# A nanobody against a myxococcal PEGA domain

A proline marks this site, sitting where a strand of the target gives way to a short helix and a run of glycines. The target is a PEGA domain-containing protein from Myxococcia, possibly just one domain of it, and the binder is a nanobody.

Target sequence: MTSDDAILYLKSNVRDAQLYIDGRFIAPLDALGGGVAVGPGTHRLELRREDYFSSYLELRVAHAERRKIVMNMAVTLP

Starting nanobody: QVQLQESGGGLVQAGGSLRLSCAASGGTSSIRLIGWFRQAPGKEREFVAASGWNKDKTYYADSVRGRFTISRDNAKNTVYLEMNSLKPEDTAVYYCAALGLGPTDGGERYARFFWGQGTQVTVSS

The predicted pose of the binder on its target:
């Protein structure tokens, strides 16, 4: 983490959804315990979970921004 | 600050087995997730397996599911990776990694990774 990093605080209806940022695995959401640091600029967020459609969000964050993000997921058909 | 010490790497024949250990010390109460990443020469570091620190939930990369098993011994602050049915493509430096909470500077918390030094696993054909 640098002084330029933004911090993202993510919530989802699927608490153990696996977070990927820019194609890289980070952690399940319920393991983060706080925010996650990313550099300023454009990032692609993805939540993955078995039996759910993946959720995607592309966002641009400013230098030292703190942002709360909600990314809900829908179940796949039974 | 969390410190991680890997052991158990080495040379093994294809089809063989190996167990890696990672001992955690220094601020282990802040750990939320602990596991393993690996990096082969010329490739990016990739996720292998992870376990919740205080929860029994485990996660595996598709390439290792069914062959590798992660476990932990919380009394010893140690996580293990049992690697079975090893293949030459499993050859890599394996890094223990812990996801923990950073300092509460300015009242804000963020997750950060803590890394071990790595241990070499070489699978010969």
């Amino acid at each position: 983490m640098t002084s330029d990093d933004a911090i993202l605080y993510l919530k989802s209806n699927v608490r153990d959804a696996q977070l990927y940022i820019d194609g890289r695995f980070i952690a399940p959401l319920d393991a983060l315990g706080g925010g996650v640091a990313v550099g300023p600029g454009t990032h692609r967020l993805e939540l993955r979970r078995e039996d759910y459609f993946s959720s995607y969000l592309e966002l641009r964050v400013a230098h030292a921004e703190r942002r709360k993000i909600v990314m809900n997921m829908a179940v796949t058909l039974p | 600050q969390v410190q991680l010490q890997e052991s158990g790497g080495g040379l093994v024949q294809a089809g063989g087995s190996l167990r890696l250990s990672c001992a955690a010390s220094g601020g282990t109460s802040s750990i939320r997730l602990i596991g393993w990443f690996r990096q082969a020469p010329g490739k990016e570091r990739e996720f292998v397996a992870a376990s919740g620190w205080n929860k029994d939930k485990t996660y595996y990369a598709d390439s290792v599911r069914g062959r590798f098993t992660i476990s932990r011994d919380n009394a010893k602050n140690t996580v293990y990776l049992e690697m079975n049915s090893l293949k030459p493509e499993d050859t890599a430096v394996y890094y223990c990694a812990a996801l923990g909470l950073g300092p509460t500077d300015g009242g804000e918390r963020y997750a950060r990774f803590f890394w071990g030094q790595g241990t070499q696993v070489t699978v010969s054909s």

Every structure and outcome here is a computed prediction, untested at the bench. Numbering runs sequentially along each chain, without an antibody scheme.

At the start, the nanobody's L33 and Y59 flank that proline, the target's P28. CDR3 covers the target's helix at A31 and L32, makes backbone hydrogen bonds with G35 and reaches I7 and R66. Substitutions are always in the nanobody, and each variant is built on and compared with the working design, the best so far.

## The helix and the proline

With L99W and A111L together, computed binding goes far down. Both original CDR3 residues touch the target's L32, and the nanobody's A111 also hydrogen-bonds through its backbone to the target's G35. The variant cannot be placed reliably. Crowding at the helix is plausible, though neither substitution is tested alone.

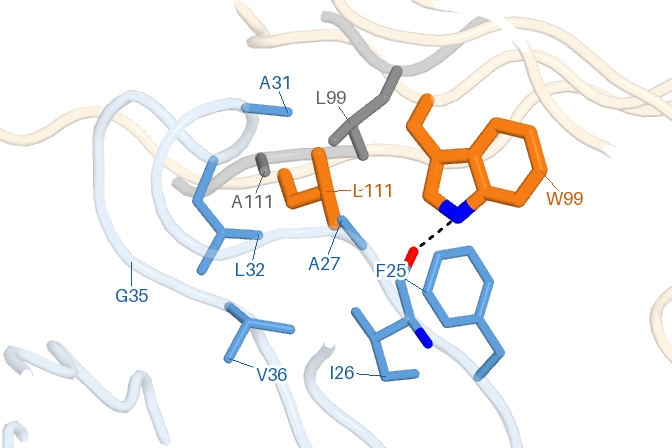
A111L and L99W near the target's A31, L32 and G35, with old side chains gray, new ones orange and target residues blue. Throughout, dashed lines are the polar contacts of just the one model drawn; a bond that most other predictions lack is treated as absent in the text.

Y59W ranks worse. The CDR2 tyrosine lies against the target's P28, a common pairing of an aromatic face with a proline ring. Tryptophan may be too broad here, but its binding mode is too uncertain to tell.

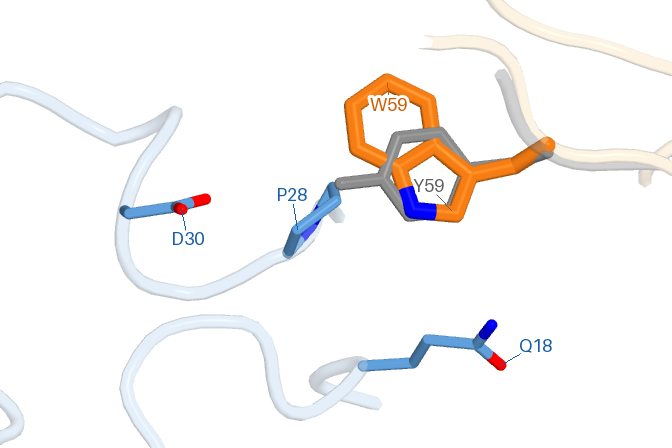
Y59W beside the target's Q18, P28 and D30.

Combining R32K with Y59H is predicted to destabilize the complex greatly. The nanobody's R32 hydrogen-bonds to the backbone of the target's D30, and Y59 covers the proline. Lysine offers fewer hydrogen-bonding geometries and histidine a smaller, more polar ring, but with no dependable pose their effects cannot be separated.

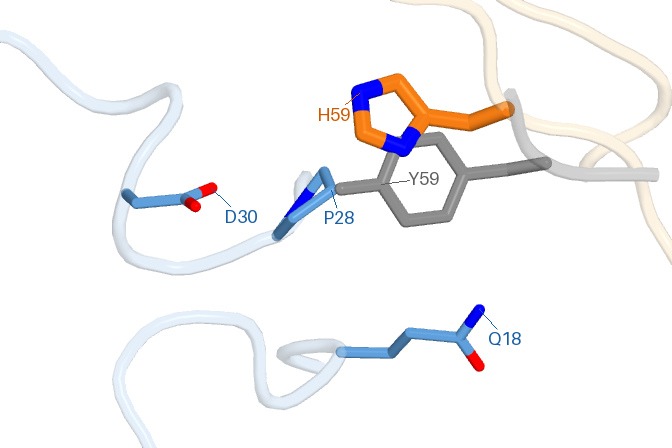
Y59H with the target's Q18, P28 and D30.

The pair Y59F and L99Y is far inferior by the score. One removes a hydroxyl beside the target's P28; the other puts a large ring where leucine meets the target's A31 and L32. The ring is the more drastic change, although the poorly defined complex cannot establish it as the cause.

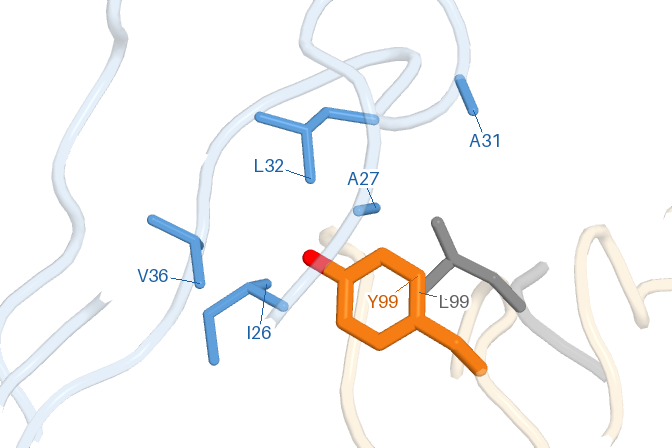
L99Y among the target's I26, A27, A31, L32 and V36.

## The glycine run and its surroundings

Computed binding goes down with Y59V and L101Y. Valine gives up the aromatic face over the target's P28, while tyrosine enlarges the side chain resting on the target's G33. No clear arrangement emerges, and either could be responsible.

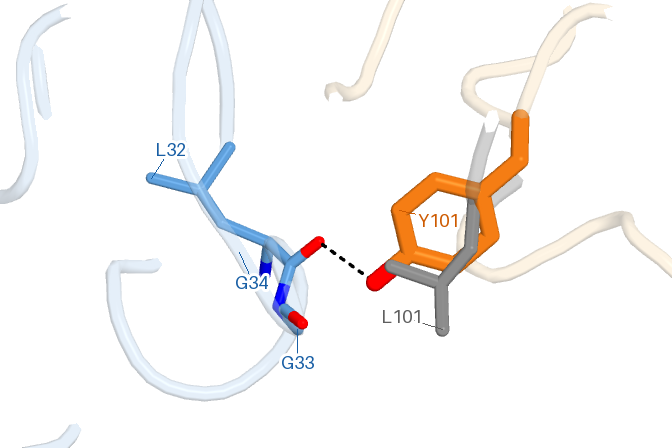
L101Y next to the target's L32, G33 and G34.

Y110H is inferior by the score. This CDR3 tyrosine spans the target's M1, I7 and G35, a largely nonpolar patch. Histidine probably covers it less well, though the model cannot say where this variant sits.

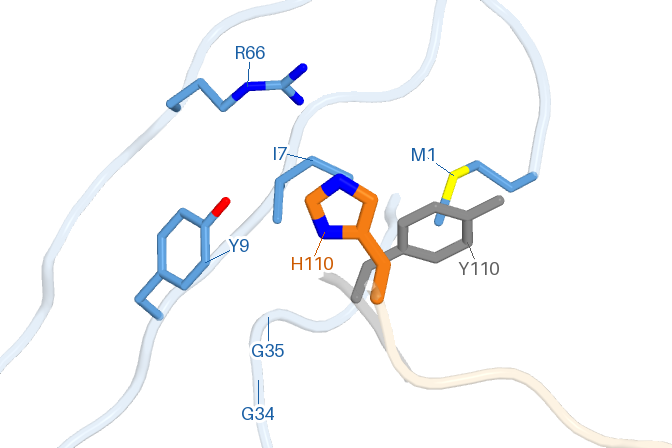
Y110H with the target's M1, I7, Y9, G35 and R66.

## CDR1, CDR2 and the charged edge

L33F ranks worse. The CDR1 leucine fits against the target's P28 and A31, and with phenylalanine the docking becomes uncertain. A rigid ring may need more room than this spot offers.

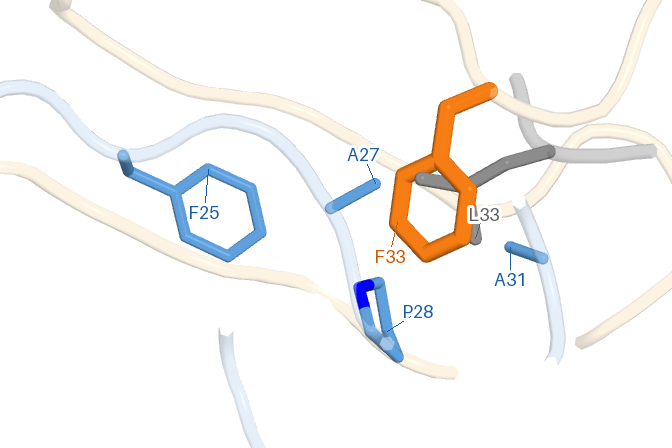
L33F near the target's F25, A27, P28 and A31.

K57S with G100A leaves computed binding about where it was. Neither position holds a lasting contact with the target before or after, so the working design remains the starting sequence.

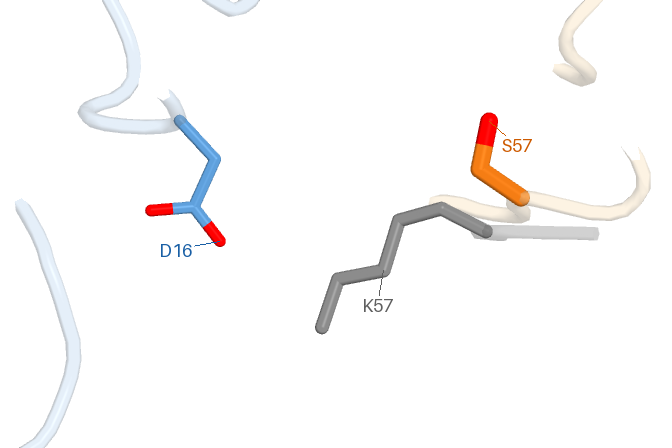
K57S and the target's D16.

E108R is predicted to stabilize the complex and enters the working design. The glutamate forms a salt bridge with the target's R66; arginine gives that up and lies against the target's Y9, despite the like charge of the target's K68 nearby. Elsewhere, the nanobody's R32 gains contact with the target's G33, and Y59 with the target's Q18. Arginine's flat guanidinium group suits an aromatic neighbour, which may contribute, along with these wider adjustments.

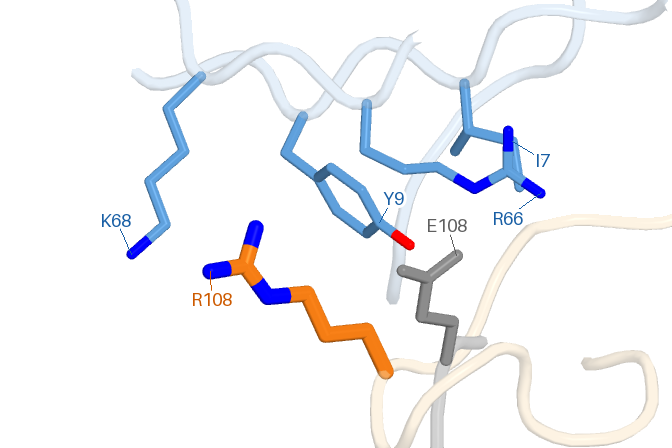
E108R among the target's I7, Y9, R66 and K68.

With G52L, computed binding goes up, and the leucine is kept. Glycine makes no steady contact, whereas leucine reaches the target's P28, plausibly filling unused space. The interface also shifts: the nanobody's F37 meets the target's R24 as E44 loses its salt bridge to that arginine, and the nanobody's R32 and L33 leave the target's G33 and P28, respectively.

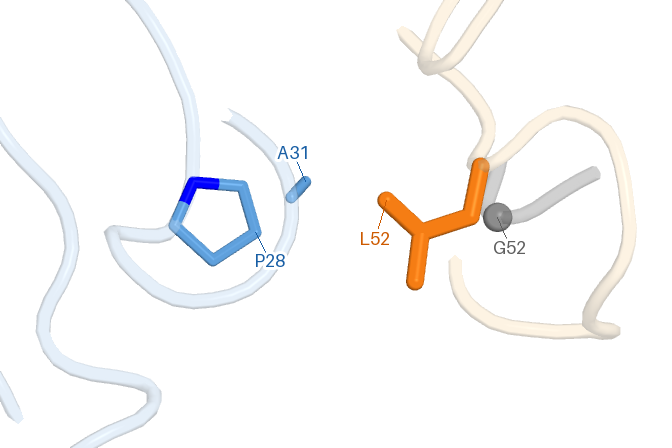
G52L beside the target's P28 and A31.

## Along the strand before the proline

L52I with A111S ranks about the same and is not adopted. Isoleucine keeps the contact with the target's P28. Serine retains the backbone bond to the target's G35 and adds hydrogen bonds to the backbone at L32 and A37, while the nanobody's L99 gains contact with that same L32. The new bonds may only repay the cost of stripping water from polar groups.

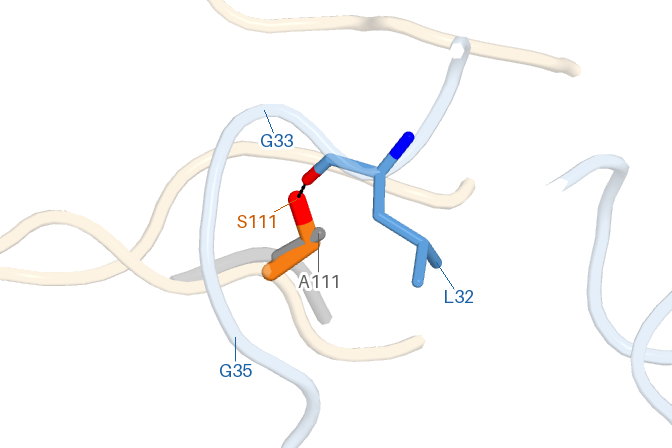
A111S with the target's L32, G33 and G35.

Y59F, on its own, makes no real difference by the score. Phenylalanine touches the target's Q18, F25 and P28 just as tyrosine does, so the hydroxyl looks dispensable, and tyrosine stays. This casts suspicion on L99Y in the earlier pair, although the background has since changed.

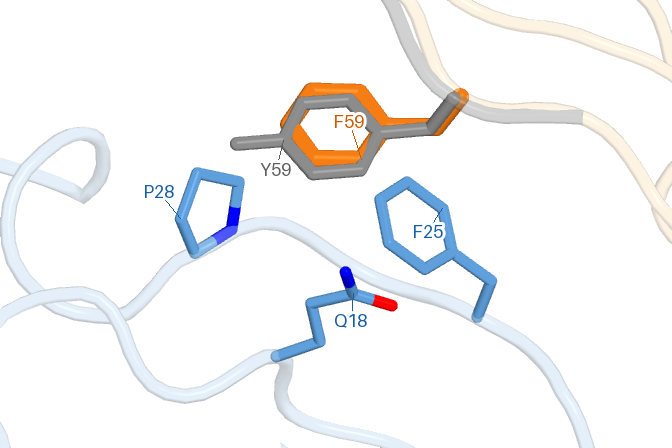
Y59F against the target's Q18, F25 and P28.

L33N leaves computed binding essentially unchanged and is set aside. Leucine now rests against the target's F25 and A27; asparagine instead hydrogen-bonds to the backbone of the target's I26. The nanobody's L99 also picks up that isoleucine, and Y110 reaches the target's A37. A modest polar side chain can apparently stand in for nonpolar contact here.

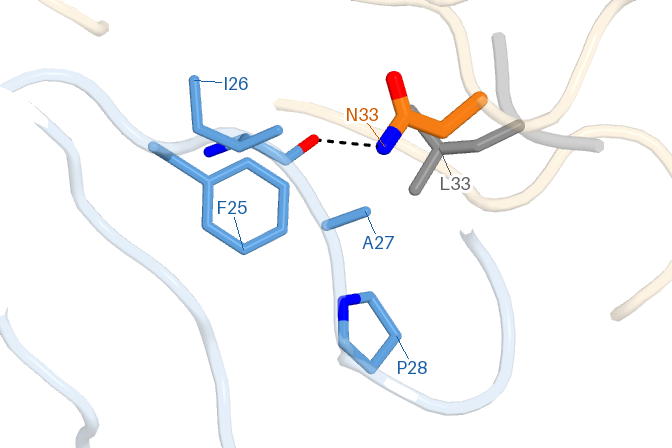
L33N along the target's F25, I26, A27 and P28.

K57R and F113Y together are superior by the score, and both are carried forward. Where lysine had no steady partner, arginine forms a salt bridge with the target's D30. Phenylalanine lay against the target's I26, and tyrosine hydrogen-bonds to its backbone. The nanobody's R32 regains its bond to the backbone of the target's D30, while the nanobody's F37 and L52 lose touch with the target's R24 and P28. Either new polar link could supply the gain.

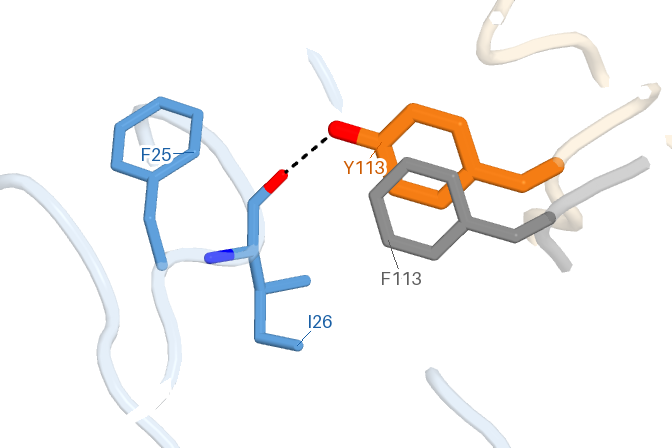
F113Y next to the target's F25 and I26.

## The N-terminal patch and the periphery

Y110N is predicted to destabilize the complex. Asparagine stays against the target's G35 and hydrogen-bonds to its backbone, but abandons M1 and I7. The loop loosens too: the nanobody's L101 leaves the target's G33, D105 leaves the target's I7, and R109 loses its backbone bond to the target's G35. The tyrosine ring seems to brace this whole stretch of CDR3.

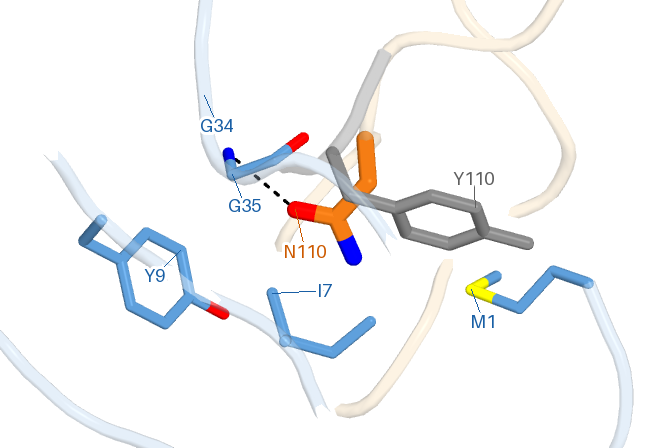
Y110N with the target's M1, I7, Y9, G34 and G35.

S30G with R112K ranks better, and both join the working design. Neither position touches the target steadily, before or after, so the contacts do not explain the improvement.

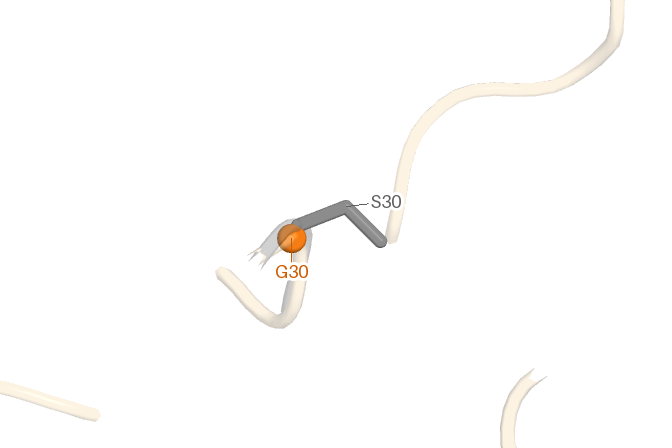
S30G, with no target residue close enough to be drawn.

Computed binding goes down when R57Y is paired with Y110R. Tyrosine at 57 forfeits the salt bridge with the target's D30 and only grazes D16. Arginine at 110 keeps the target's I7 but loses M1 and G35. The nanobody's D105 gains a hydrogen bond to the target's Y9 and contact with R66, while the nanobody's R32 slips off the target's L32. Both substitutions surrender contacts, so both may contribute.

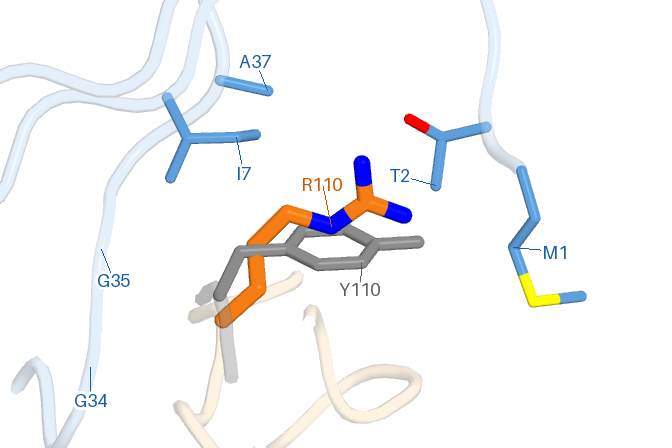
Y110R near the target's M1, I7, G35 and A37.

D105G with R108E is level by the score and is not kept. Glycine drops the aspartate's salt bridge to the target's R66, and glutamate takes it over, giving up arginine's contact with the target's Y9. The nanobody's T104 reaches the target's M1 and I7, and R57 pairs with the target's D16; meanwhile Y110 loses the target's I7, and R32 its bond to the target's D30. One acidic partner for R66 may be enough, from either position.

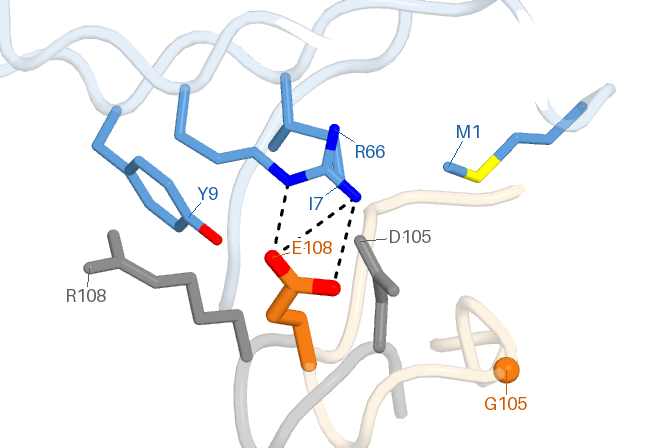
R108E and D105G with the target's M1, I7, Y9 and R66.

## Either side of the proline

Y59L with L99I ranks far worse. Leucine at 59 keeps the target's P28 but trades Q18 for F25. Isoleucine at 99 only brushes the target's I26, A27, A31 and L32, where leucine sat firmly against the last two. The nanobody's L33 moves from the target's A27 and P28 to A31, and L101 loses the target's G33. New contacts from the nanobody's L52 to the proline and K55 to the target's D30 do not compensate. The missing ring and isoleucine's earlier branch point are both plausible causes.

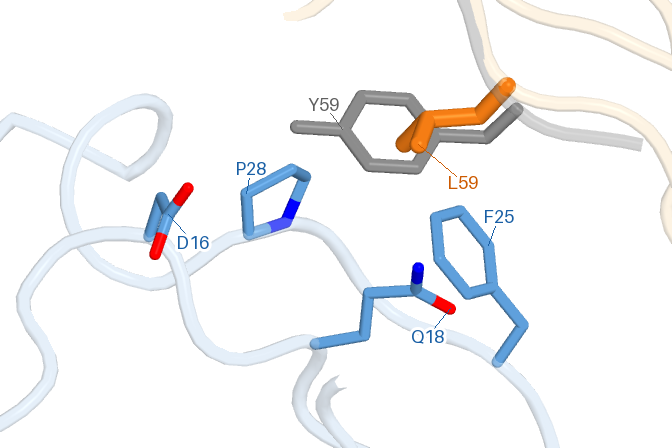
Y59L beside the target's D16, Q18, F25 and P28.

## What this target wants

The best design overall carries S30G, G52L, K57R, E108R, R112K and F113Y. It ranks far better than the start, and its interface is predicted with confidence.

Final nanobody: QVQLQESGGGLVQAGGSLRLSCAASGGTSGIRLIGWFRQAPGKEREFVAASLWNKDRTYYADSVRGRFTISRDNAKNTVYLEMNSLKPEDTAVYYCAALGLGPTDGGRRYAKYFWGQGTQVTVSS

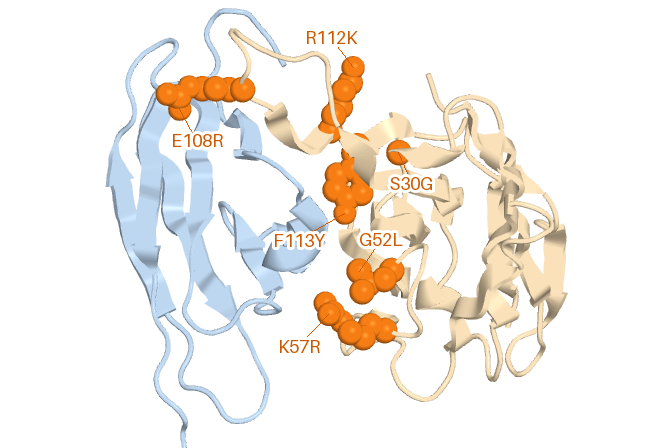
The whole final complex, with the target pale blue, the nanobody pale orange and side chains that differ from the start as orange spheres.

The predictions favor a closely fitted, mostly nonpolar centre. The nanobody's position 59 suits tyrosine or phenylalanine over the target's P28. Position 110 suits tyrosine across the target's M1, I7 and G35, and leucines at 99 and 101 cover the target's helix and G33. A small residue at 111 accompanies the backbone bonds from 109 and 111 to the target's G35. Leucine or asparagine serves at 33. Leucine at 52 is favored over glycine, although its proline contact does not persist.

Around that centre, the predictions favor arginines at the nanobody's 32 and 57, facing the backbone and side chain of the target's D30, and tyrosine at 113 for the backbone of the target's I26, though none is tested alone. The target's R66 takes an acid from 105 or 108; with aspartate at 105, arginine at 108 can lie against the target's Y9. The framework's E44 and F47 meet the target's R24 and F25.

The predictions argue against tryptophan at the nanobody's 59, phenylalanine at 33 and smaller polar residues at 110. Every variant that replaces L99 ranks far worse, always alongside another substitution, so that leucine is best left in place.